# Mutating a nanobody against a PepSY domain

The nanobody covers one face of a short helix, and the loops beside it, on a PepSY domain-containing protein from Pseudomonadota. This surface mixes alanines and leucines with polar and charged side chains.

Target sequence: MKMKYTVITAAAAALIATAGLSAPALATGKMTCDAGPQASWKARAELEAALVTLGWTVKKSKVDGGCYEVYGTTPEGEQVEAYFHPVTLEKLLVSRRGKVLFRKQ

Starting nanobody: EVQLVESGGGLVQAGGSLRLSCAASGFTLSGYNMYWYRQAPGKQRVVVASISTGGNIYYSNSVKGRFTISRDNAKNTVYLQMNSLKPEDTAVYYCARVEWEGGALVYHWGQGTQVTVSS

Modelled complex:
Amino acid sequence: MKMKYTVITAAAAALIATAGLSAPALATGKMTCDAGPQASWKARAELEAALVTLGWTVKKSKVDGGCYEVYGTTPEGEQVEAYFHPVTLEKLLVSRRGKVLFRKQ
Amino acid sequence: EVQLVESGGGLVQAGGSLRLSCAASGFTLSGYNMYWYRQAPGKQRVVVASISTGGNIYYSNSVKGRFTISRDNAKNTVYLQMNSLKPEDTAVYYCARVEWEGGALVYHWGQGTQVTVSS
């Protein structure tokens, strides 16, 4: 059960290259989501609670491109911009100063 | 069977304190992240606080500085100490075990305990 949290360890936020639709559609290291009506979204506070519980520091979060975007620090200490799907809260993209560290396939 | 039973709710005047307890059975508490949620009349259930197995703690902005989450693994129990209570804290409070599974949150809810803060 708690191994599912190893989003922390899979926070291998560290290291996943790269390629995907977000770069061609938007600025490098940014993302769009087609998440449907906001009434179906989980609260942004739910995402913040989940991330902090997993060891993130959340500096701020916002809606950007139809996704939840989080500015913060991973459990491993990397300062990042991260994108999450607002319905599922799934991690989609993590970048540091435009460099992609993780992209969900 | 996973069971969570909240207790300690009640009626209290503004400025007062309550301590909620969540007794867990059917699993070992120390292996799981635990949460408190609340639901005010006519509103959606929202997260108030959480505590991870490793001791990471979240508080919502509305309760930060006033509420304290803790766990006692020997008693298989999670607590929420609520101080400086306000009428807007009136809600049913739920304990939850929440797991991130396959990119989604999976919830196991308790029964809830009513907290009413009078002015």
């Amino acid at each position: 059960m708690k191994m599912k949290y190893t989003v922390i360890t899979a926070a291998a936020a560290a290291l996943i290259a790269t390629a995907g639709l977000s770069a061609p559609a938007l600025a490098t290291g940014k993302m769009t989501c087609d998440a449907g009506p906001q009434a179906s979204w989980k609260a942004r506070a739910e995402l913040e609670a989940a991330l902090v519980t997993l060891g993130w520091t959340v500096k701020k979060s916002k809606v950007d491109g139809g996704c939840y975007e989080v500015y913060g620090t991973t459990p491993e200490g990397e300062q990042v911009e991260a994108y999450f799907h607002p319905v599922t809260l799934e991690k989609l993209l993590v970048s540091r100063r435009g460099k992609v560290l993780f992209r969900k396939q | 069977e996973v069971q969570l039973v909240e207790s300690g709710g009640g009626l209290v005047q503004a400025g007062g304190s309550l301590r909620l307890s969540c007794a867990a059975s059917g699993f070992t508490l120390s292996g799981y992240n635990m949460y408190w949620y609340r639901q005010a009349p006519g509103k959606q259930r929202v997260v108030v606080a959480s505590i991870s197995t490793g001791g990471n703690i979240y508080y919502s902005n509305s309760v930060k500085g006033r509420f304290t989450i803790s766990r006692d693994n020997a008693k298989n129990t999670v607590y929420l100490q609520m101080n400086s209570l306000k009428p807007e804290d009136t809600a049913v409070y739920y304990c939850a075990r929440v797991e991130w599974e396959g990119g989604a949150l999976v919830y196991h809810w308790g029964q809830g305990t009513q907290v009413t803060v009078s002015s």

All structures here are modelled, and every outcome reflects a computed assessment of the interface rather than an experiment. Numbering runs sequentially along each chain, without an antibody scheme. Each trial mutates the template, meaning the best design so far, and is compared with it. Mutations carry forward only when a variant becomes the template.

## Trial 1: E99->M and E101->W

Neither CDR3 glutamate, E99 or E101, keeps contact with the target. What happens with methionine and tryptophan in their places?

Result: The variant scores below the template. Neither new side chain finds a lasting partner, so the contacts leave the drop unexplained.

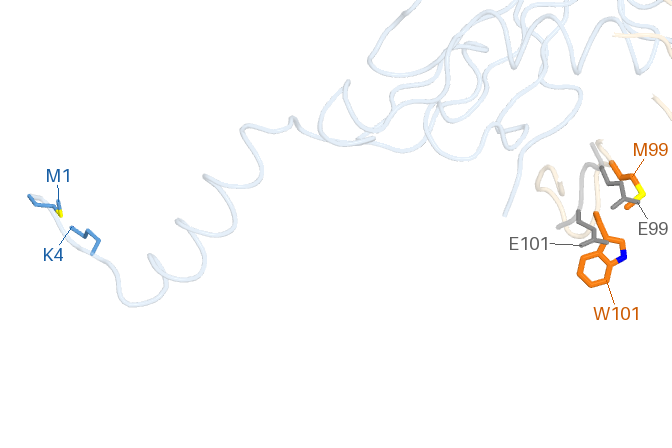
E99->M and E101->W with target M1 and K4, showing old side chains in gray, new ones in orange and target residues in blue. Here and below, any dashes link polar atoms that lie close in one sampled model; the discussion ignores those that don't recur across predictions.

## Trial 2: N56->R and G103->T

N56 in CDR2 rests against target T53, while G103 in CDR3 grazes target T88, L89 and E90. How do arginine and threonine compare?

Result: The pair underperforms in silico. R56 meets target G55, and T103 hydrogen-bonds to target E90 and the K91 backbone. However, binder W100 loses target L89 and binder L105 loses target E46, which may outweigh the added bonds.

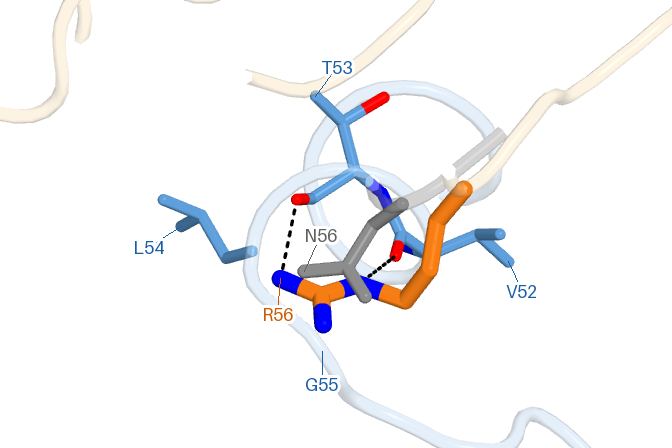
N56->R with target V52, T53, L54 and G55.

## Trial 3: N33->F and E99->V

N33 in CDR1 lies against target T53, whereas binder E99 has no stable partner. What if both become hydrophobic?

Result: This design scores far below the template, with no reliable placement on the target. Phenylalanine may be too bulky beside the helix, though valine could contribute.

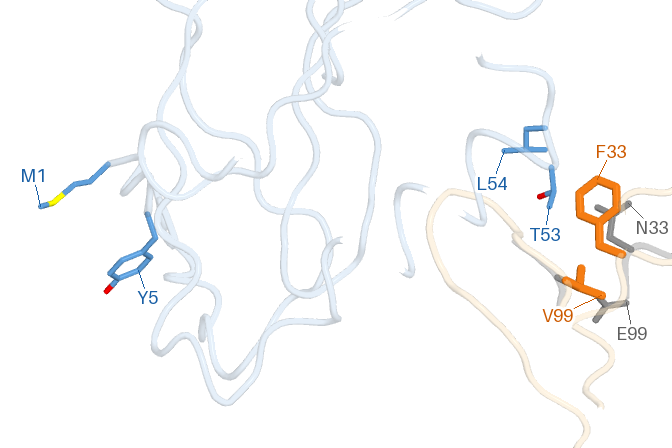
N33->F and E99->V with target M1, Y5, T53 and L54.

## Trial 4: Y58->F and E99->Q

Y58 in CDR2 covers target E48, A49 and V52, while binder E99 touches nothing consistently. Does removing a hydroxyl and a charge matter?

Result: The variant underperforms in silico. F58 keeps those neighbours and adds target A45, but the nanobody shifts, and target T53 loses its hydrogen bond to binder S50 and its contact with binder N56. Those losses plausibly explain the decline.

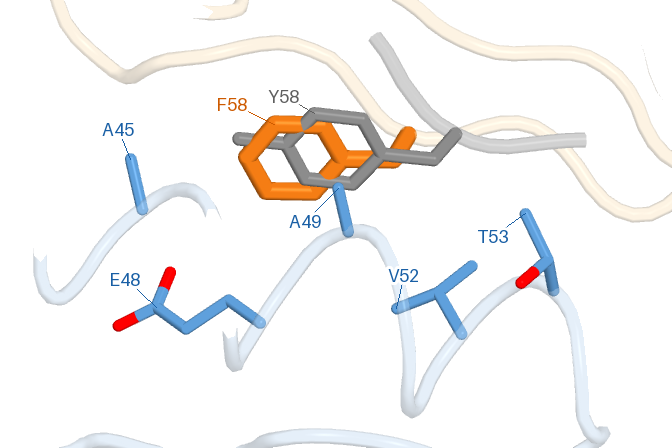
Y58->F with target A45, E48, A49, V52 and T53.

## Trial 5: N33->R and N56->V

Binder N33 and N56 both touch target T53. How do a long arginine and a branched valine fare there?

Result: Together they score far below the template, and the binding mode becomes uncertain. Crowding around the target threonine is one possible cause.

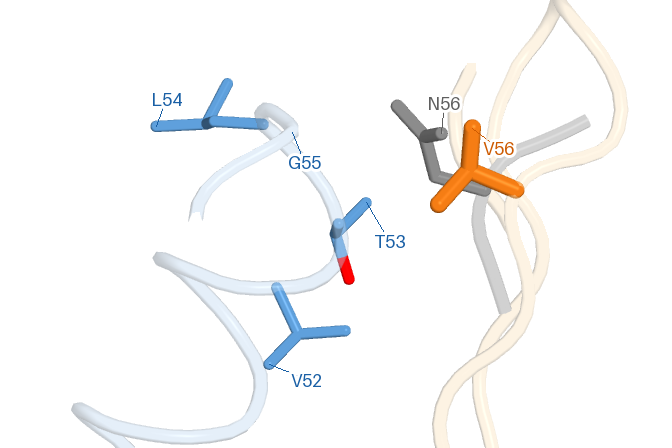
N56->V, overlaid on the template's pose, with target V52 through G55.

## Trial 6: Y32->F and S52->H

Y32 in CDR1 makes no lasting contact, while S52 in CDR2 sits against target T53. What do phenylalanine and histidine bring?

Result: The design underperforms heavily in silico and yields no trustworthy complex. A histidine ring may not fit where serine does, although neither mutation is tested alone.

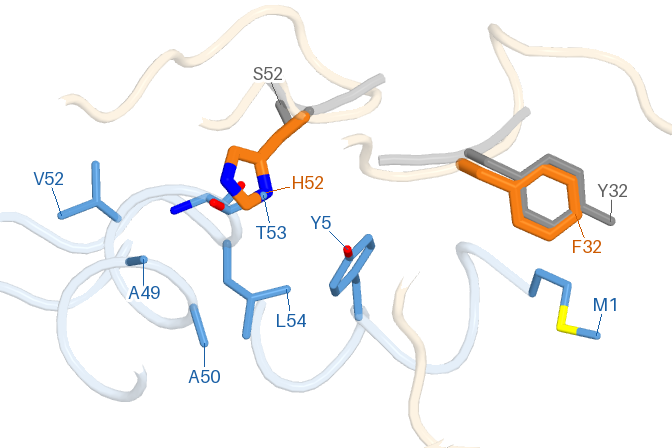
Y32->F and S52->H, overlaid on the template's pose, with target residues including V52, T53 and L54.

## Trial 7: N33->D and T53->V

Binder N33 contacts target T53, while the nanobody's own T53, in CDR2, has no steady partner. What follows from replacements of similar size?

Result: The variant scores below the template. D33 still reaches target T53, but the nanobody moves and its N56 loses that contact. Matching the size may preserve docking without preserving the exact fit.

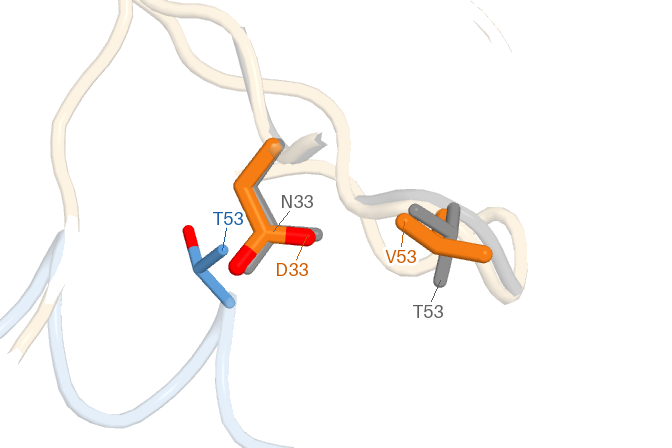
Binder N33->D and T53->V with target T53, the template overlaid on the new pose.

## Trial 8: W100->F and G103->K

W100 in CDR3 nestles against target A50, L54 and L89, and binder G103 skims target T88 through E90. How do a smaller ring and a lysine perform?

Result: They underperform in silico. In a shifted complex, F100 retains only target L54, while K103 meets target E90 and K104. Reduced hydrophobic burial and repulsion between the lysines could both contribute.

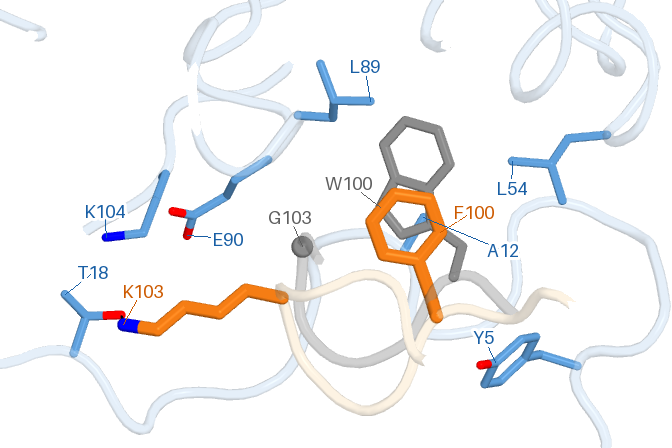
W100->F and G103->K with target residues including L54, L89, E90 and K104, the template overlaid on the new pose.

## Trial 9: Y35->V and Y107->D

Y35 in CDR1 brushes target A49, A50 and T53, and Y107 in CDR3 hydrogen-bonds to target E46. What happens with valine and aspartate instead?

Result: The variant scores far below the template and has no dependable docked position. Aspartate probably repels target E46, and valine may leave a gap over the helix.

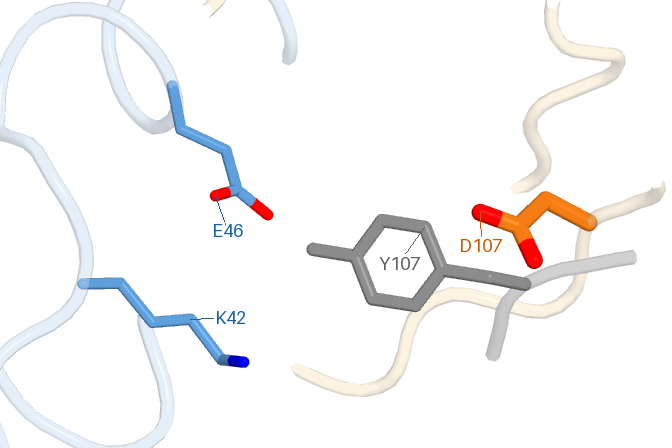
Y107->D with target K42 and E46.

## Trial 10: N56->D and L105->F

Binder N56 touches target T53, and L105 in CDR3 leans on target E46. What is the effect of an acid and an aromatic ring?

Result: In silico, the pair underperforms by a wide margin. Without a credible complex, contacts cannot show which mutation is responsible.

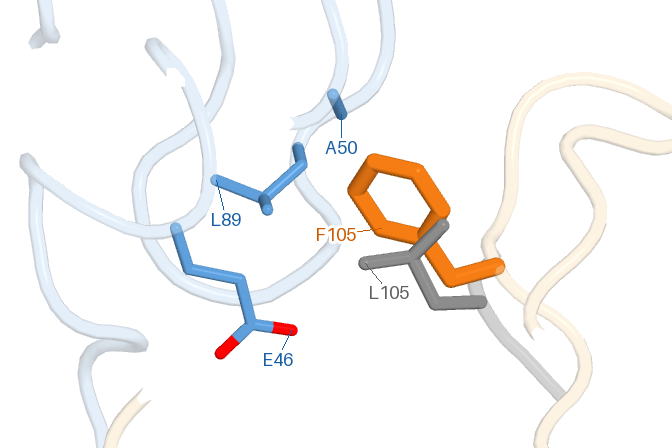
L105->F with target E46, A50 and L89.

## Trial 11: N33->Q and E99->F

Binder N33 abuts target T53, and binder E99 lacks a regular contact. How does a longer amide fare alongside phenylalanine?

Result: The design scores far below the template, with its orientation unresolved. Every enlargement of binder position 33 has this outcome, suggesting limited room, though each comes with a second mutation.

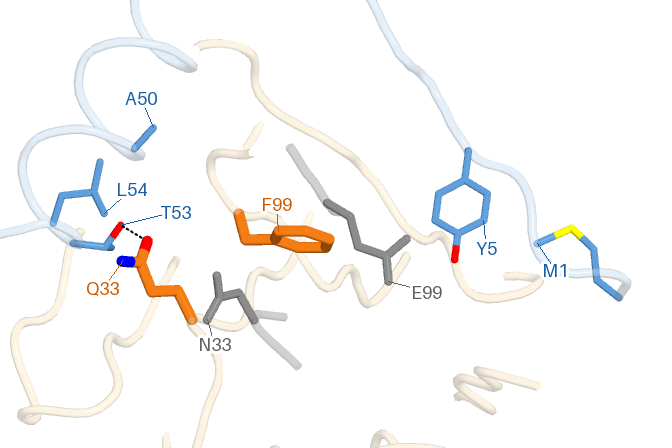
N33->Q and E99->F with target residues including A50, T53 and L54.

## Trial 12: Y32->W and E99->F

Neither Y32 nor E99 of the binder steadily engages the target. What do larger aromatics do here?

Result: They underperform in silico. Neither ring gains a stable contact, while binder L105 trades target E46 for L89 and binder Y107 reaches target K42. The cause is unclear, but docking survives with F99, pointing toward N33->Q as the greater problem in trial 11.

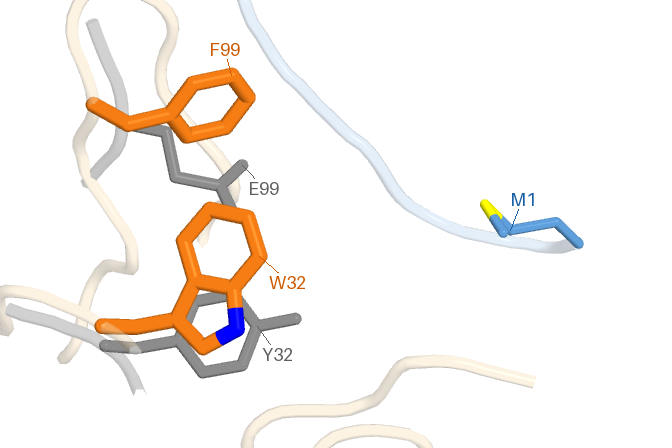
Y32->W and E99->F with target M1.

## Trial 13: I57->T and A104->P

I57 in CDR2 only grazes target V52, as A104 in CDR3 does target T88. What changes with threonine and proline?

Result: The variant scores far above the template and replaces it, carrying both mutations forward. T57 remains marginal and P104 has no steady contact. Elsewhere, binder Y35 hydrogen-bonds to target T53, and binder W100 reaches target L47 and bonds to the L89 backbone, although binder N56 and L105 loosen from the helix. Proline restricts the backbone and may hold CDR3 in a favorable shape, but T57 could share the credit.

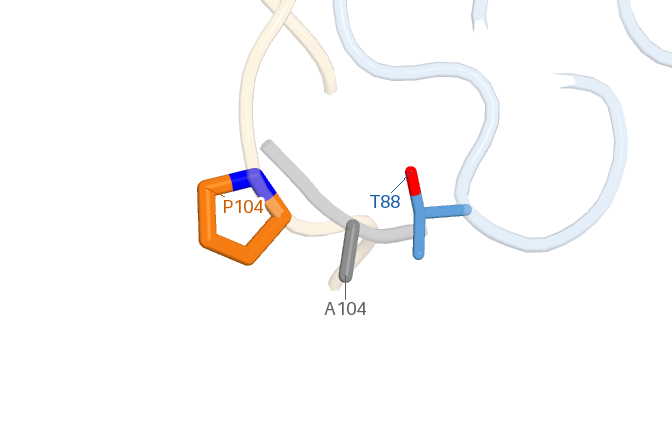
A104->P with target T88.

## Trial 14: N56->T and Y107->H

Binder N56 now lightly touches target V52, T53 and G55, while binder Y107 still hydrogen-bonds to target E46. How do threonine and histidine compare?

Result: This pair scores far below the template. H107 keeps the bond, T56 skims target V52, and binder L105 regains target E46. Such modest changes do not explain so large a fall.

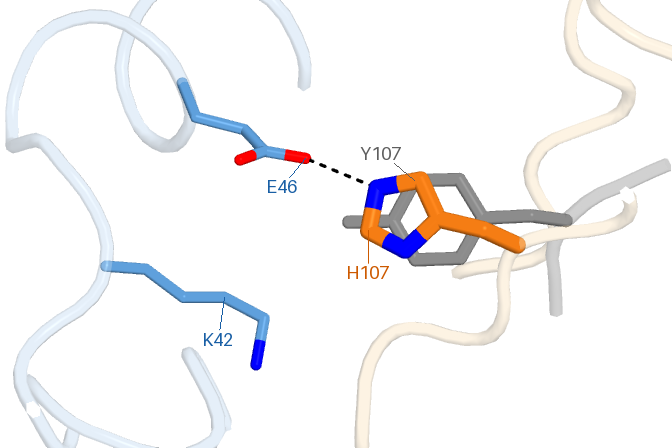
Y107->H with target K42 and E46.

## Trial 15: Y58->L and L105->G

Binder Y58 lies across target E48, A49 and V52, and binder L105 now contacts target K42 and L89. What if both shrink?

Result: The design underperforms sharply in silico and cannot be placed reliably. Removing packing surface from two parts of the interface is a likely reason.

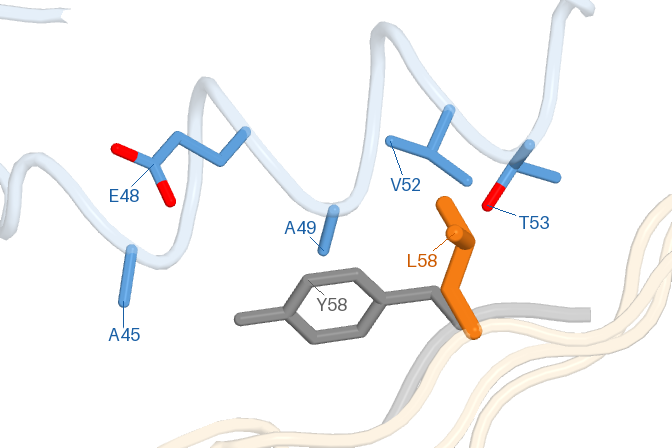
Y58->L, overlaid on the template's pose, with target residues including E48, A49 and V52.

## Trial 16: G102->R and G103->Y

G102 in CDR3 shares a backbone hydrogen bond with target K91, and binder G103 brushes target T88. What happens when both gain large side chains?

Result: The variant scores far below the template. Y103 meets target E90, but R102 loses the backbone bond. Binder Y35 also releases target T53, and binder W100 trades target L47 for E46. Replacing both flexible glycines may distort the turn.

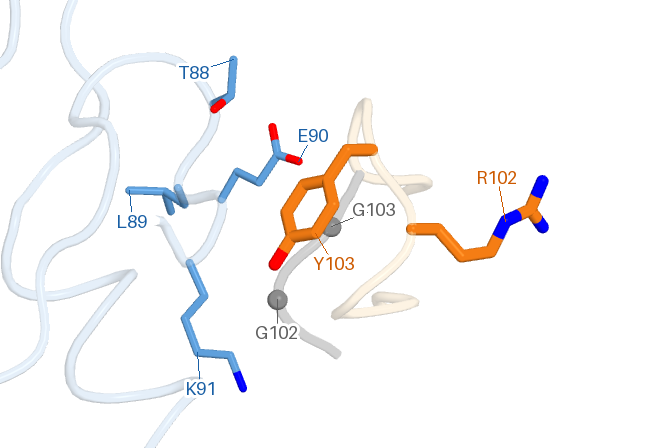
G102->R and G103->Y with target T88 through K91.

## Trial 17: G102->Y and Y107->R

Binder G102 bonds to the backbone of target K91, and binder Y107 to target E46. How do tyrosine and arginine perform in their places?

Result: The pair outperforms the template in silico, and both mutations are kept. Y102 preserves the backbone bond, lies against target L54, W56 and K91, and hydrogen-bonds to that tryptophan. R107 forms a salt bridge with target E46, despite nearby positive target K42, and binder L105 gains a backbone bond with target T88. Added burial and charge pairing may both help.

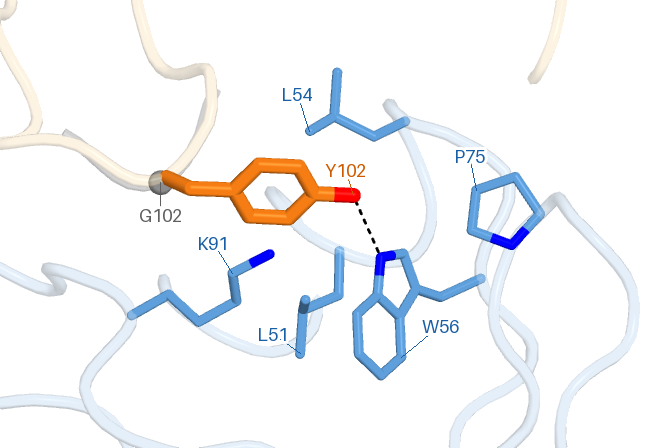
G102->Y with target L51, L54, W56, P75 and K91.

## The final design: I57->T, G102->Y, A104->P and Y107->R

The best design combines trials 13 and 17. It scores far above the starting nanobody and has a confidently predicted interface.

Final nanobody: EVQLVESGGGLVQAGGSLRLSCAASGFTLSGYNMYWYRQAPGKQRVVVASISTGGNTYYSNSVKGRFTISRDNAKNTVYLQMNSLKPEDTAVYYCARVEWEYGPLVRHWGQGTQVTVSS

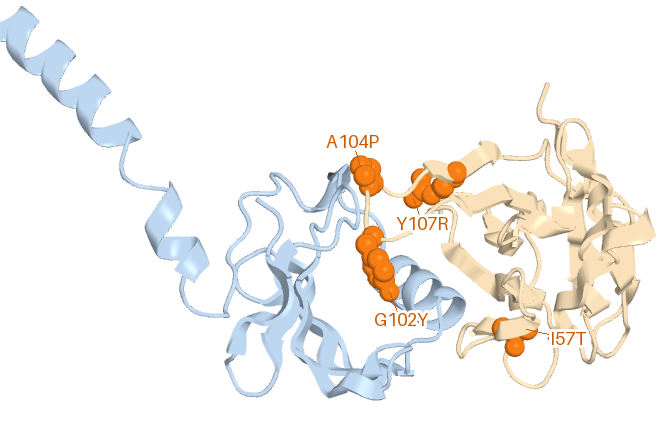
The final complex, with the target pale blue, the binder pale orange and the mutated side chains as orange spheres.

## What this target wants from a binder

The predictions favor compact polar side chains around target T53, supplied by binder N33, S50 and S52, with Y35 alongside. Binder V47 and Y58 cover the neighbouring nonpolar part of the helix. Target E46 suits hydrogen-bond donors and positive charge, here binder Y37 and R107.

In CDR3, the models favor large aromatics at positions 100 and 102. W100 sits among target L47, A50, L51, L54, F84 and L89, and Y102 extends the coverage to target W56. Backbone bonds from binder Y102 and L105 tie the loop to target K91 and T88. Binder P104 with T57, like Y102 with R107, is supported only as a pair.

Although the mutations all come in twos, the predictions argue against enlarging binder positions 33 or 52, trimming 58, 100 or 105, replacing G103, or putting an acid at 107. Hydrophobic replacements at binder positions 32, 99 and 101 find no steady contact and show no predicted benefit.